Nanobody variants against a Stenotrophomonas HNH endonuclease

The nanobody covers two neighboring patches on this HNH endonuclease from Stenotrophomonas. One is largely helical and mixes hydrophobic side chains with charged ones, while the other consists of loops and strands rich in aromatic rings. All structures here are models, and the binding effects estimated from them have not been tested by experiment.

Target sequence: MIGRLFERLMGASLPTLQEGRPGTALLQALGSGDYGRLRTATATVALTRDAGVLDDLVAQLPYVEAARARYTTDPRWIREHYELDFVLRKLRYWRDGSGCLCQLYPHWMHYQPGREVASGHVLPLATGVADGGWGDTLDATCTVCGRGWRCTDREYHAPWWEWTPRPPA

Starting nanobody: QGQLVESGGGLVQPGGSLRLSCADAGSITDSPLLAWYRQAPGKERELVARITGGSLPVYADFVKGRFTISRDNAKSTLYLQMNSLKPEDTAMYYCARADIGSDDVEAYWGQGTRVTVSA

Predicted structure:
Amino acid sequence: MIGRLFERLMGASLPTLQEGRPGTALLQALGSGDYGRLRTATATVALTRDAGVLDDLVAQLPYVEAARARYTTDPRWIREHYELDFVLRKLRYWRDGSGCLCQLYPHWMHYQPGREVASGHVLPLATGVADGGWGDTLDATCTVCGRGWRCTDREYHAPWWEWTPRPPA
Amino acid sequence: QGQLVESGGGLVQPGGSLRLSCADAGSITDSPLLAWYRQAPGKERELVARITGGSLPVYADFVKGRFTISRDNAKSTLYLQMNSLKPEDTAMYYCARADIGSDDVEAYWGQGTRVTVSA
């Protein structure tokens, strides 16, 4: 009898991937069924601004949709849902030409402000301390569109980052 | 282990409203990933709404603008405002949270609060 270990049973199979395309390794990881590989691939997708990679992933969007659909709706998969939902959000955003990529900052908790500064994506303006002295804030400006951001360090078992729009000056 | 406690369920007529609340002994609003799920009799649990930090919420398609997920950091409370309720919304409603960054930690959820929508 088929075991009930995983409710994402033998559902829809994933489309076949071609070797040598810019997105193939990322797609393999996104479809692997392993959370560690999924999280790492999601980070690569989240951080990349390479049009060749993003265009290739968009061209294979049904693969990502199929990978997402293999999980049941059960909350045991909340982390996998979160990561794949973000990948789908970014790819659809890129496909649709929806605007500056910095608008994705609030949608993925692992956008580290130091990495975005080091990559030249934001210009740091000021630092501060979050409410009650827990965690730091960074005020920054997107180097592409000029939008103002505040990033707050948060912690729950591990660090995470909350990006919120700053009001215009 | 957190002990999430949902409240605010009850019996309501179609078209009515309820506000569900979720809290724990710790600080639920420090969690980066919070959600409401529901389970109707004989069905699997399904996502209703999810919120991450200060980001925009994600809603299941059946919500169609009727529900609003929110959090109040000052009160360390997660909410689900439910308007224009329909009989098909009858279910046990659960709040959930997840550890992020740990491969061996799964979602946590409470015992639920019952919502019944009937004439």

Residues are numbered sequentially along each chain, without an antibody numbering scheme. Each candidate adds mutations to the incumbent, the best nanobody so far, beginning with the starting design. Mutations are always in the binder, whose three recognition loops are CDR1, CDR2 and CDR3.

1. Asp30→Asn/Asp103→Ile/Glu106→Trp removes three negative charges. In CDR1, Asp30 hydrogen-bonds through its backbone to target Trp160; in CDR3, Asp103 only grazes the target and Glu106 has no lasting contact. The combination is predicted to be severely damaging. No reliable binding arrangement emerges, so contacts cannot explain the result.

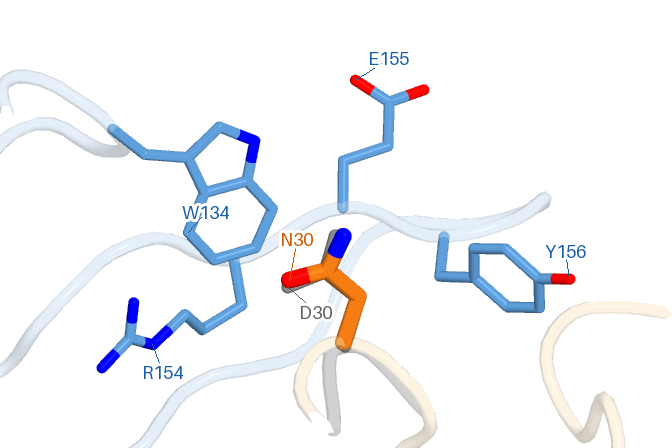
Asp30→Asn, with the old side chain gray, the new one orange, and target Trp134, Arg154, Glu155 and Tyr156 blue. The close-ups each come from a single predicted structure, whose polar contacts are dashed; some don't hold up in repeat predictions, and the text doesn't count them.

2. Arg50→Phe/Ala98→Val replaces a CDR2 arginine salt-bridged to target Asp85 and a CDR3 alanine that brushes target Ile78 and Arg79. The prediction is strongly damaging. Phe50 lies against target Ile78, His81 and Tyr82, Val98 also meets Ile78, and the nanobody shifts. Hydrophobic contact apparently fails to replace the charge pair.

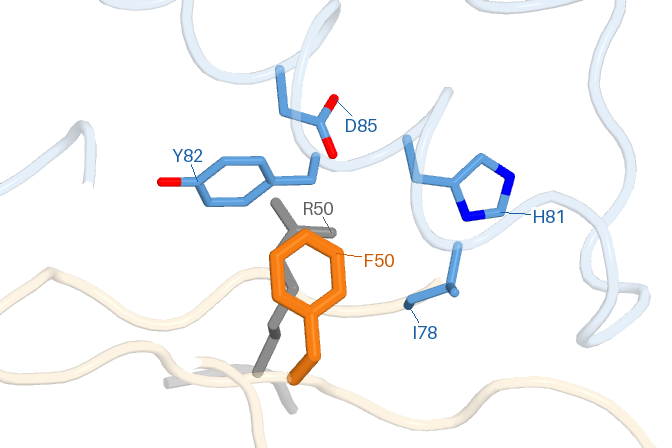
Arg50→Phe beside target Ile78, His81, Tyr82 and Asp85.

3. Arg50→Asn/Asp99→Asn changes the same arginine and a CDR3 aspartate hydrogen-bonded to target His157. This pair is predicted to be very damaging. Asn50 scarcely reaches target Tyr82, Asn99 touches His157 without the bond, and the nanobody moves again. Both replacements of Arg50 accompany a shift, suggesting that its salt bridge helps position the binder.

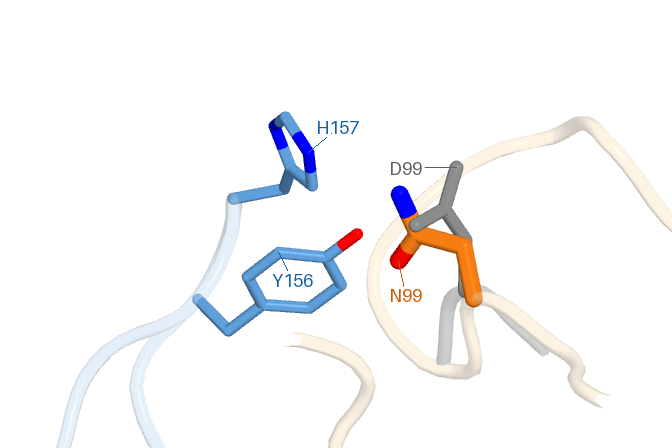
Asp99→Asn with target Tyr156 and His157.

4. Asp30→Tyr/Asp99→Asn alters the residues bonded to target Trp160 and His157, respectively. Predicted to be advantageous, it becomes the incumbent. Tyr30 rests against target Trp134 and Tyr156, plausibly a good match of ring to rings, while Asn99 still touches His157. Since Asn99 is acceptable here, losing Arg50 looks like the main fault in candidate 3.

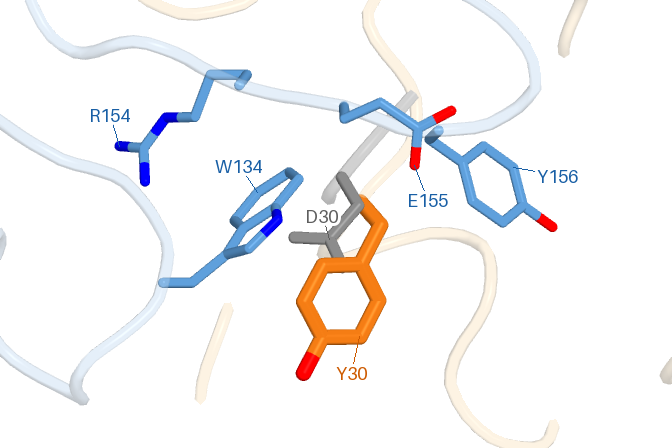
Asp30→Tyr among target Trp134, Arg154, Glu155 and Tyr156.

5. Leu56→Asp/Ala98→Trp changes a CDR2 leucine touching target His107 and the small alanine near target Ile78. The predicted effect is advantageous, and both mutations carry forward. Asp56 forms a salt bridge with target Arg89 and a hydrogen bond with His107. Trp98 covers target Pro75 and Ile78 and hydrogen-bonds to the proline's backbone. Charge pairing, better filling of space or both could account for the gain.

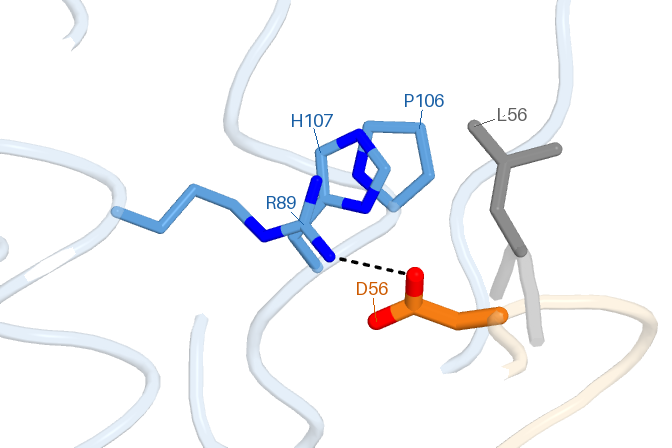
Leu56→Asp near target Arg89, Pro106 and His107.

6. Tyr30→Asp/Pro32→Ser acts on CDR1, where the tyrosine contacts target Trp134 and Tyr156 and the proline contacts target Met109, Tyr156 and Trp160. It is predicted to be highly damaging. Asp30 keeps both neighbors and bonds through its backbone to Trp160, but binder positions 31 and 32 lose Tyr156. Less aromatic surface and a more flexible loop may both contribute.

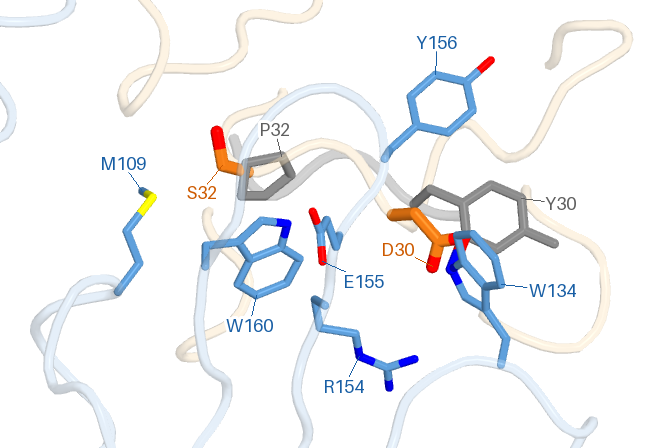
Tyr30→Asp/Pro32→Ser with target Met109, Trp134, Tyr156 and Trp160.

7. Gly53→Thr/Val105→Gln replaces a CDR2 glycine skimming target Trp160 and Glu162 and a CDR3 valine against target Arg79. A strongly damaging effect is predicted. Thr53 meets Trp160 and Gln105 retains Arg79, but binder Gly54 loses its backbone hydrogen bond to Glu162. A branched residue may distort CDR2, though the glutamine could also be responsible.

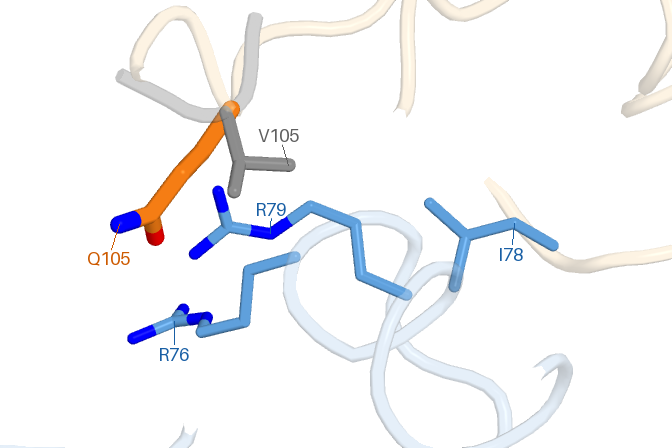
Val105→Gln beside target Arg76, Ile78 and Arg79.

8. Ser27→Met/Ser31→Ile/Thr52→Phe enlarges three small polar residues. Both CDR1 serines touch target Tyr156, Ser27 only faintly, and Thr52 in CDR2 touches target Tyr82. The trio is predicted to be advantageous and joins the incumbent. Met27 and Ile31 lie against Tyr156, while Phe52 spans target Tyr82, Pro106, His107, Trp108, Met109 and Trp160. Burying more hydrophobic surface is the likely benefit, although no single mutation can be credited.

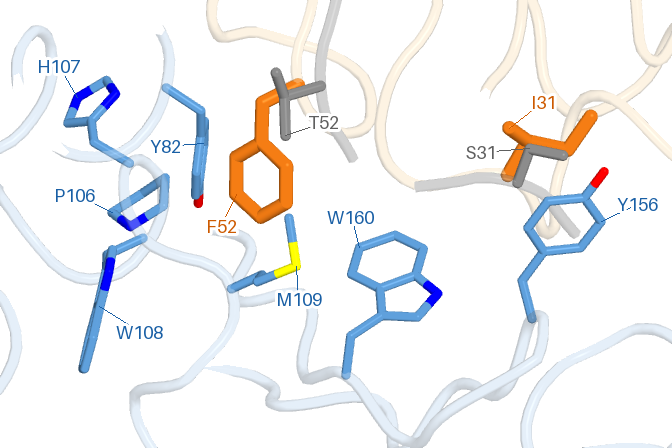
Thr52→Phe/Ser31→Ile with target Tyr82, His107, Met109, Tyr156 and Trp160.

9. Leu33→Trp/Asp56→Leu exchanges a CDR1 leucine touching target Tyr82 and Met109 and the aspartate bonded to target Arg89 and His107. The pair is predicted to be tolerated, with essentially no change, so the incumbent stays. Trp33 extends to target Ile78 and Arg79, and Leu56 touches Arg89 without a salt bridge. Added packing may offset the lost polar bonds.

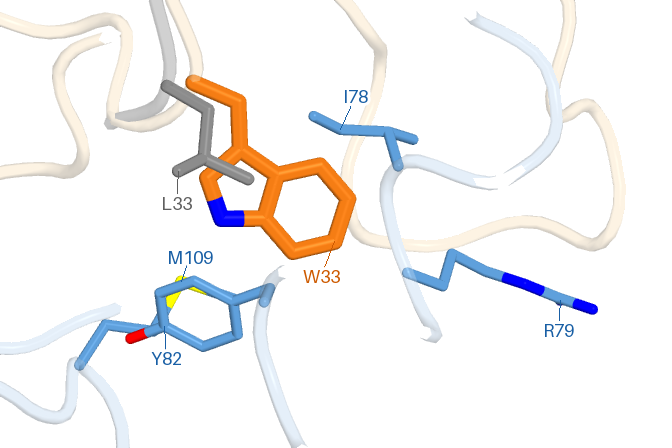
Leu33→Trp among target Ile78, Arg79, Tyr82 and Met109.

10. Arg50→Asn/Trp98→Met removes the arginine contacting target Tyr82 and Asp85 and the tryptophan over target Pro75 and Ile78. This candidate is predicted to be damaging. Asn50 finds no stable partner, and Met98 touches target Ile78 and Arg79 but lacks the ring NH to bond with Pro75. Losing either polar anchor could explain the decline.

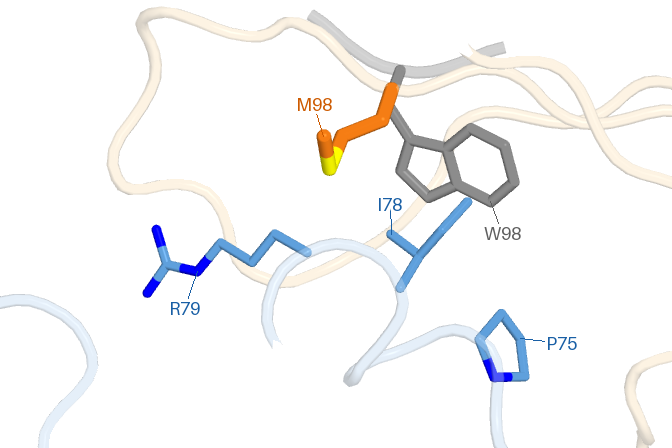
Trp98→Met near target Pro75, Ile78 and Arg79.

11. Asp56→Arg/Glu106→Met reverses the charge facing target Arg89 and His107 and replaces a glutamate now resting against target Arg76. The result is predicted to be severely damaging. Arg56 makes only glancing contact, and Met106 has none that persists. Repulsion between binder Arg56 and target Arg89 is a plausible cause, perhaps compounded by removing an acid near Arg76.

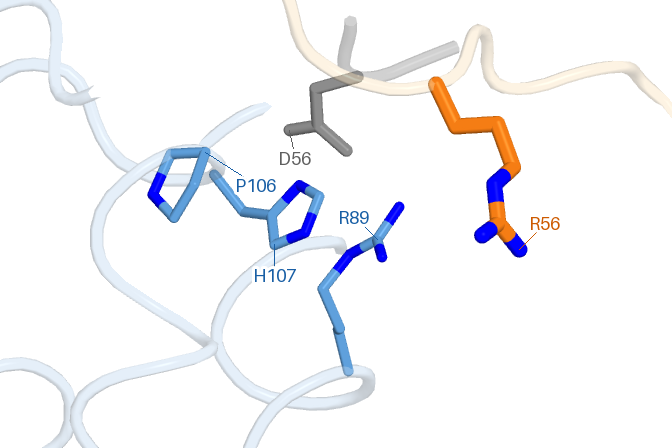
Asp56→Arg with target Arg89, Pro106 and His107.

12. Ile31→Arg/Ser102→Arg/Ala107→Tyr changes the isoleucine on target Tyr156 and two CDR3 residues: a serine whose backbone bonds to target Arg79 and an alanine grazing target Pro75. Together they are predicted to be very damaging. Arg31 hydrogen-bonds to Tyr156 and Tyr107 meets Pro75, but Arg102 disengages. Extra positive charge probably suits the neighborhood of Arg79 poorly.

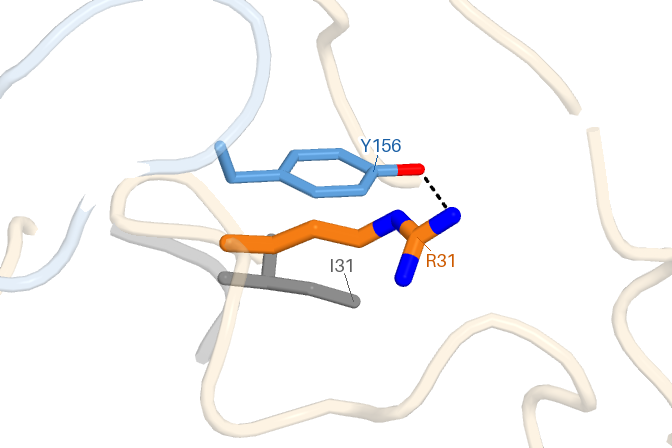
Ile31→Arg beside target Tyr156.

13. Gly53→Leu/Ser102→Thr revisits the glycine near target Trp160 and Glu162 and the serine bonded to target Arg79. Predicted to be tolerated but neutral, it leaves the incumbent in place. Leu53 contacts target Met109 and Trp160 and makes a backbone bond to target Tyr82, while Thr102 preserves the Arg79 bond. Contacts lost by binder Met27 and Phe52 may cancel the gains. Position 53 evidently need not be glycine.

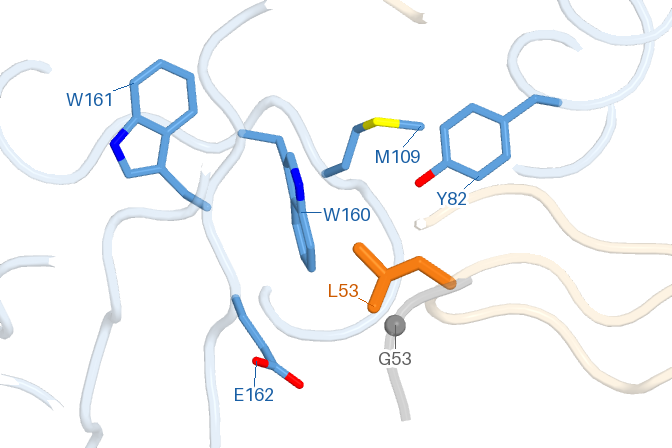
Gly53→Leu among target Tyr82, Met109, Trp160 and Glu162.

14. Asp56→Leu/Pro57→Ile replaces adjacent CDR2 residues, the aspartate paired with target Arg89 and His107 and a proline with no steady partner. The change is predicted to be advantageous, giving a new incumbent. Leu56 nestles among target Tyr82, Asp85, Phe86, Arg89 and His107, and the Ile57 backbone hydrogen-bonds to Arg89. Leucine reaches much less surface in candidate 9, so removing the proline may let this stretch settle closer, although the two candidates also differ at position 33.

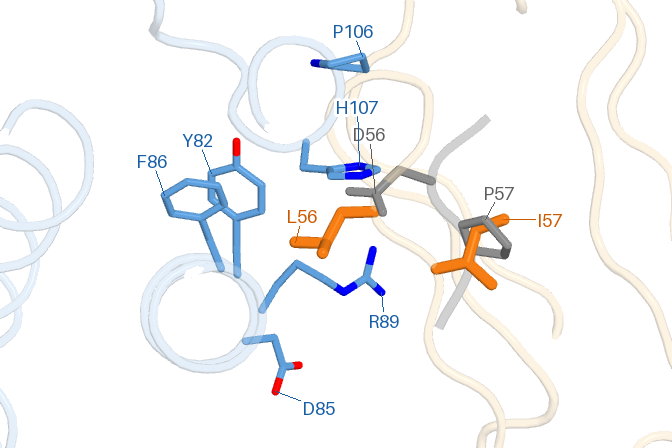
Asp56→Leu/Pro57→Ile with target Tyr82, Asp85, Phe86, Arg89 and His107.

15. Ile31→Phe/Leu33→Val enlarges the residue on target Tyr156 and shortens the one now touching target Ile78 and Tyr82. The predicted outcome is highly damaging. Phe31 keeps Tyr156, but binder Pro32 loses it, and Val33 reaches only Ile78. The ring may crowd its neighbor, and valine may be too short to bridge both helix residues.

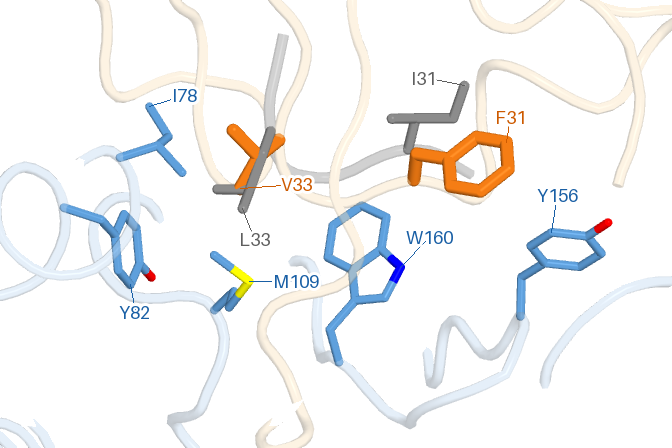
Leu33→Val/Ile31→Phe near target Ile78, Tyr82, Met109, Tyr156 and Trp160.

16. Leu56→Tyr/Ala107→Leu adds bulk at the leucine lodged around target Phe86 and Arg89 and at the alanine near target Pro75. This is predicted to be strongly damaging. Tyr56 bonds to the backbone of target Asp85 and keeps Arg89 and His107, but gives up Tyr82 and Phe86. Binder Leu107 meets target Pro75 and Ile78. Tyrosine may fit its site poorly, or binder position 107 may need to stay small.

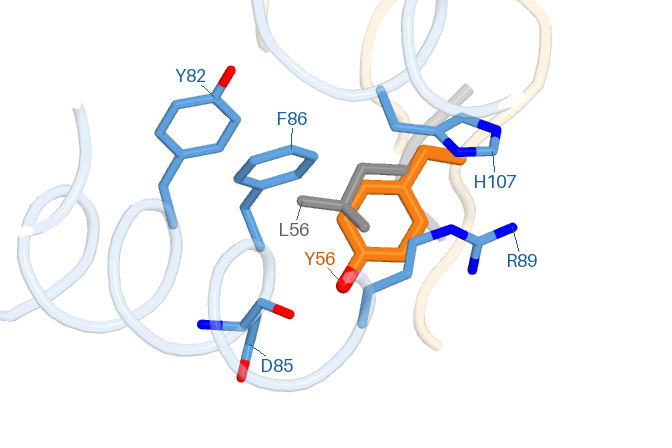
Leu56→Tyr among target Tyr82, Asp85, Phe86, Arg89 and His107.

17. Tyr30→Asp/Val105→Glu puts acids in place of the tyrosine on target Trp134 and the valine against target Arg76 and Arg79. The pair is predicted to be severely damaging. Asp30 and Glu105 form salt bridges with target Arg154 and Arg79, respectively, but lose Trp134 and Arg76. Binder Ile57 also loses its bond to target Arg89. The new charge pairs probably cannot repay the lost packing and the cost of shedding water.

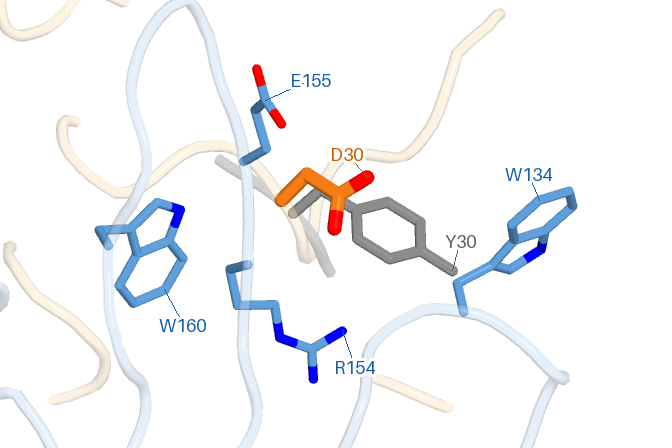
Tyr30→Asp with target Trp134, Arg154, Glu155 and Trp160.

Candidate 14 is the best design overall and is predicted to be far better than the start. It carries Ser27→Met/Asp30→Tyr/Ser31→Ile/Thr52→Phe/Pro57→Ile/Ala98→Trp/Asp99→Asn, with position 56 back at leucine, and its interface is modeled with confidence.

Final nanobody: QGQLVESGGGLVQPGGSLRLSCADAGMITYIPLLAWYRQAPGKERELVARIFGGSLIVYADFVKGRFTISRDNAKSTLYLQMNSLKPEDTAMYYCARWNIGSDDVEAYWGQGTRVTVSA

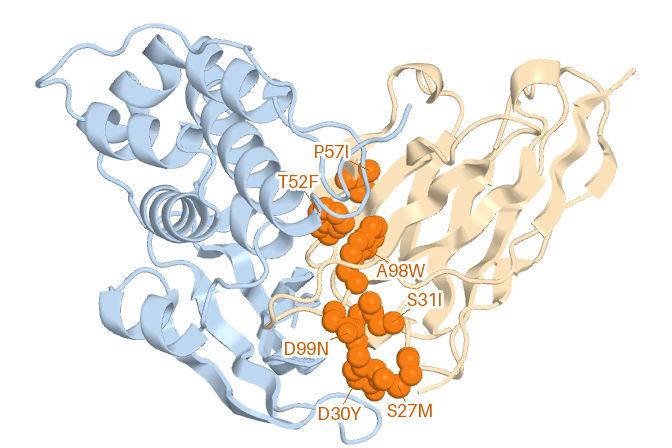
The final complex, with the target pale blue, the binder pale orange and side chains that differ from the start as orange spheres.

Against this target, the predictions favor broad hydrophobic packing around a few polar anchors. In CDR1, that means Tyr30 against target Trp134, Ile31 and Pro32 against target Tyr156, and a residue at 33 long enough to reach target Tyr82. In CDR2, they favor Arg50 paired with target Asp85, even with target Arg68 nearby, and an aromatic residue at 52 over target Tyr82. Position 56 accepts aspartate opposite target Arg89, but leucine followed by Ile57 fares better.

In CDR3, the favored Trp98 supplies both a broad ring and a hydrogen bond at target Pro75, which framework Tyr37 and Trp109 also contact. Binder Arg97 and Asn99 hydrogen-bond to target Tyr156 and His157, respectively. Binder Ile100 covers target Met109 and Trp160, while binder Asp103, Val105 and Glu106 meet the patch formed by target Arg76 and Arg79.

Because mutations come in groups, the cautions are inferences. The predictions argue against removing Arg50 or Pro32, placing positive charge at 56 or 102 near the target's arginines, adding aromatic bulk at 31 or 56, and enlarging binder Ala107. They also disfavor trading the packing at 30 and 105 for acidic side chains, even when new salt bridges form.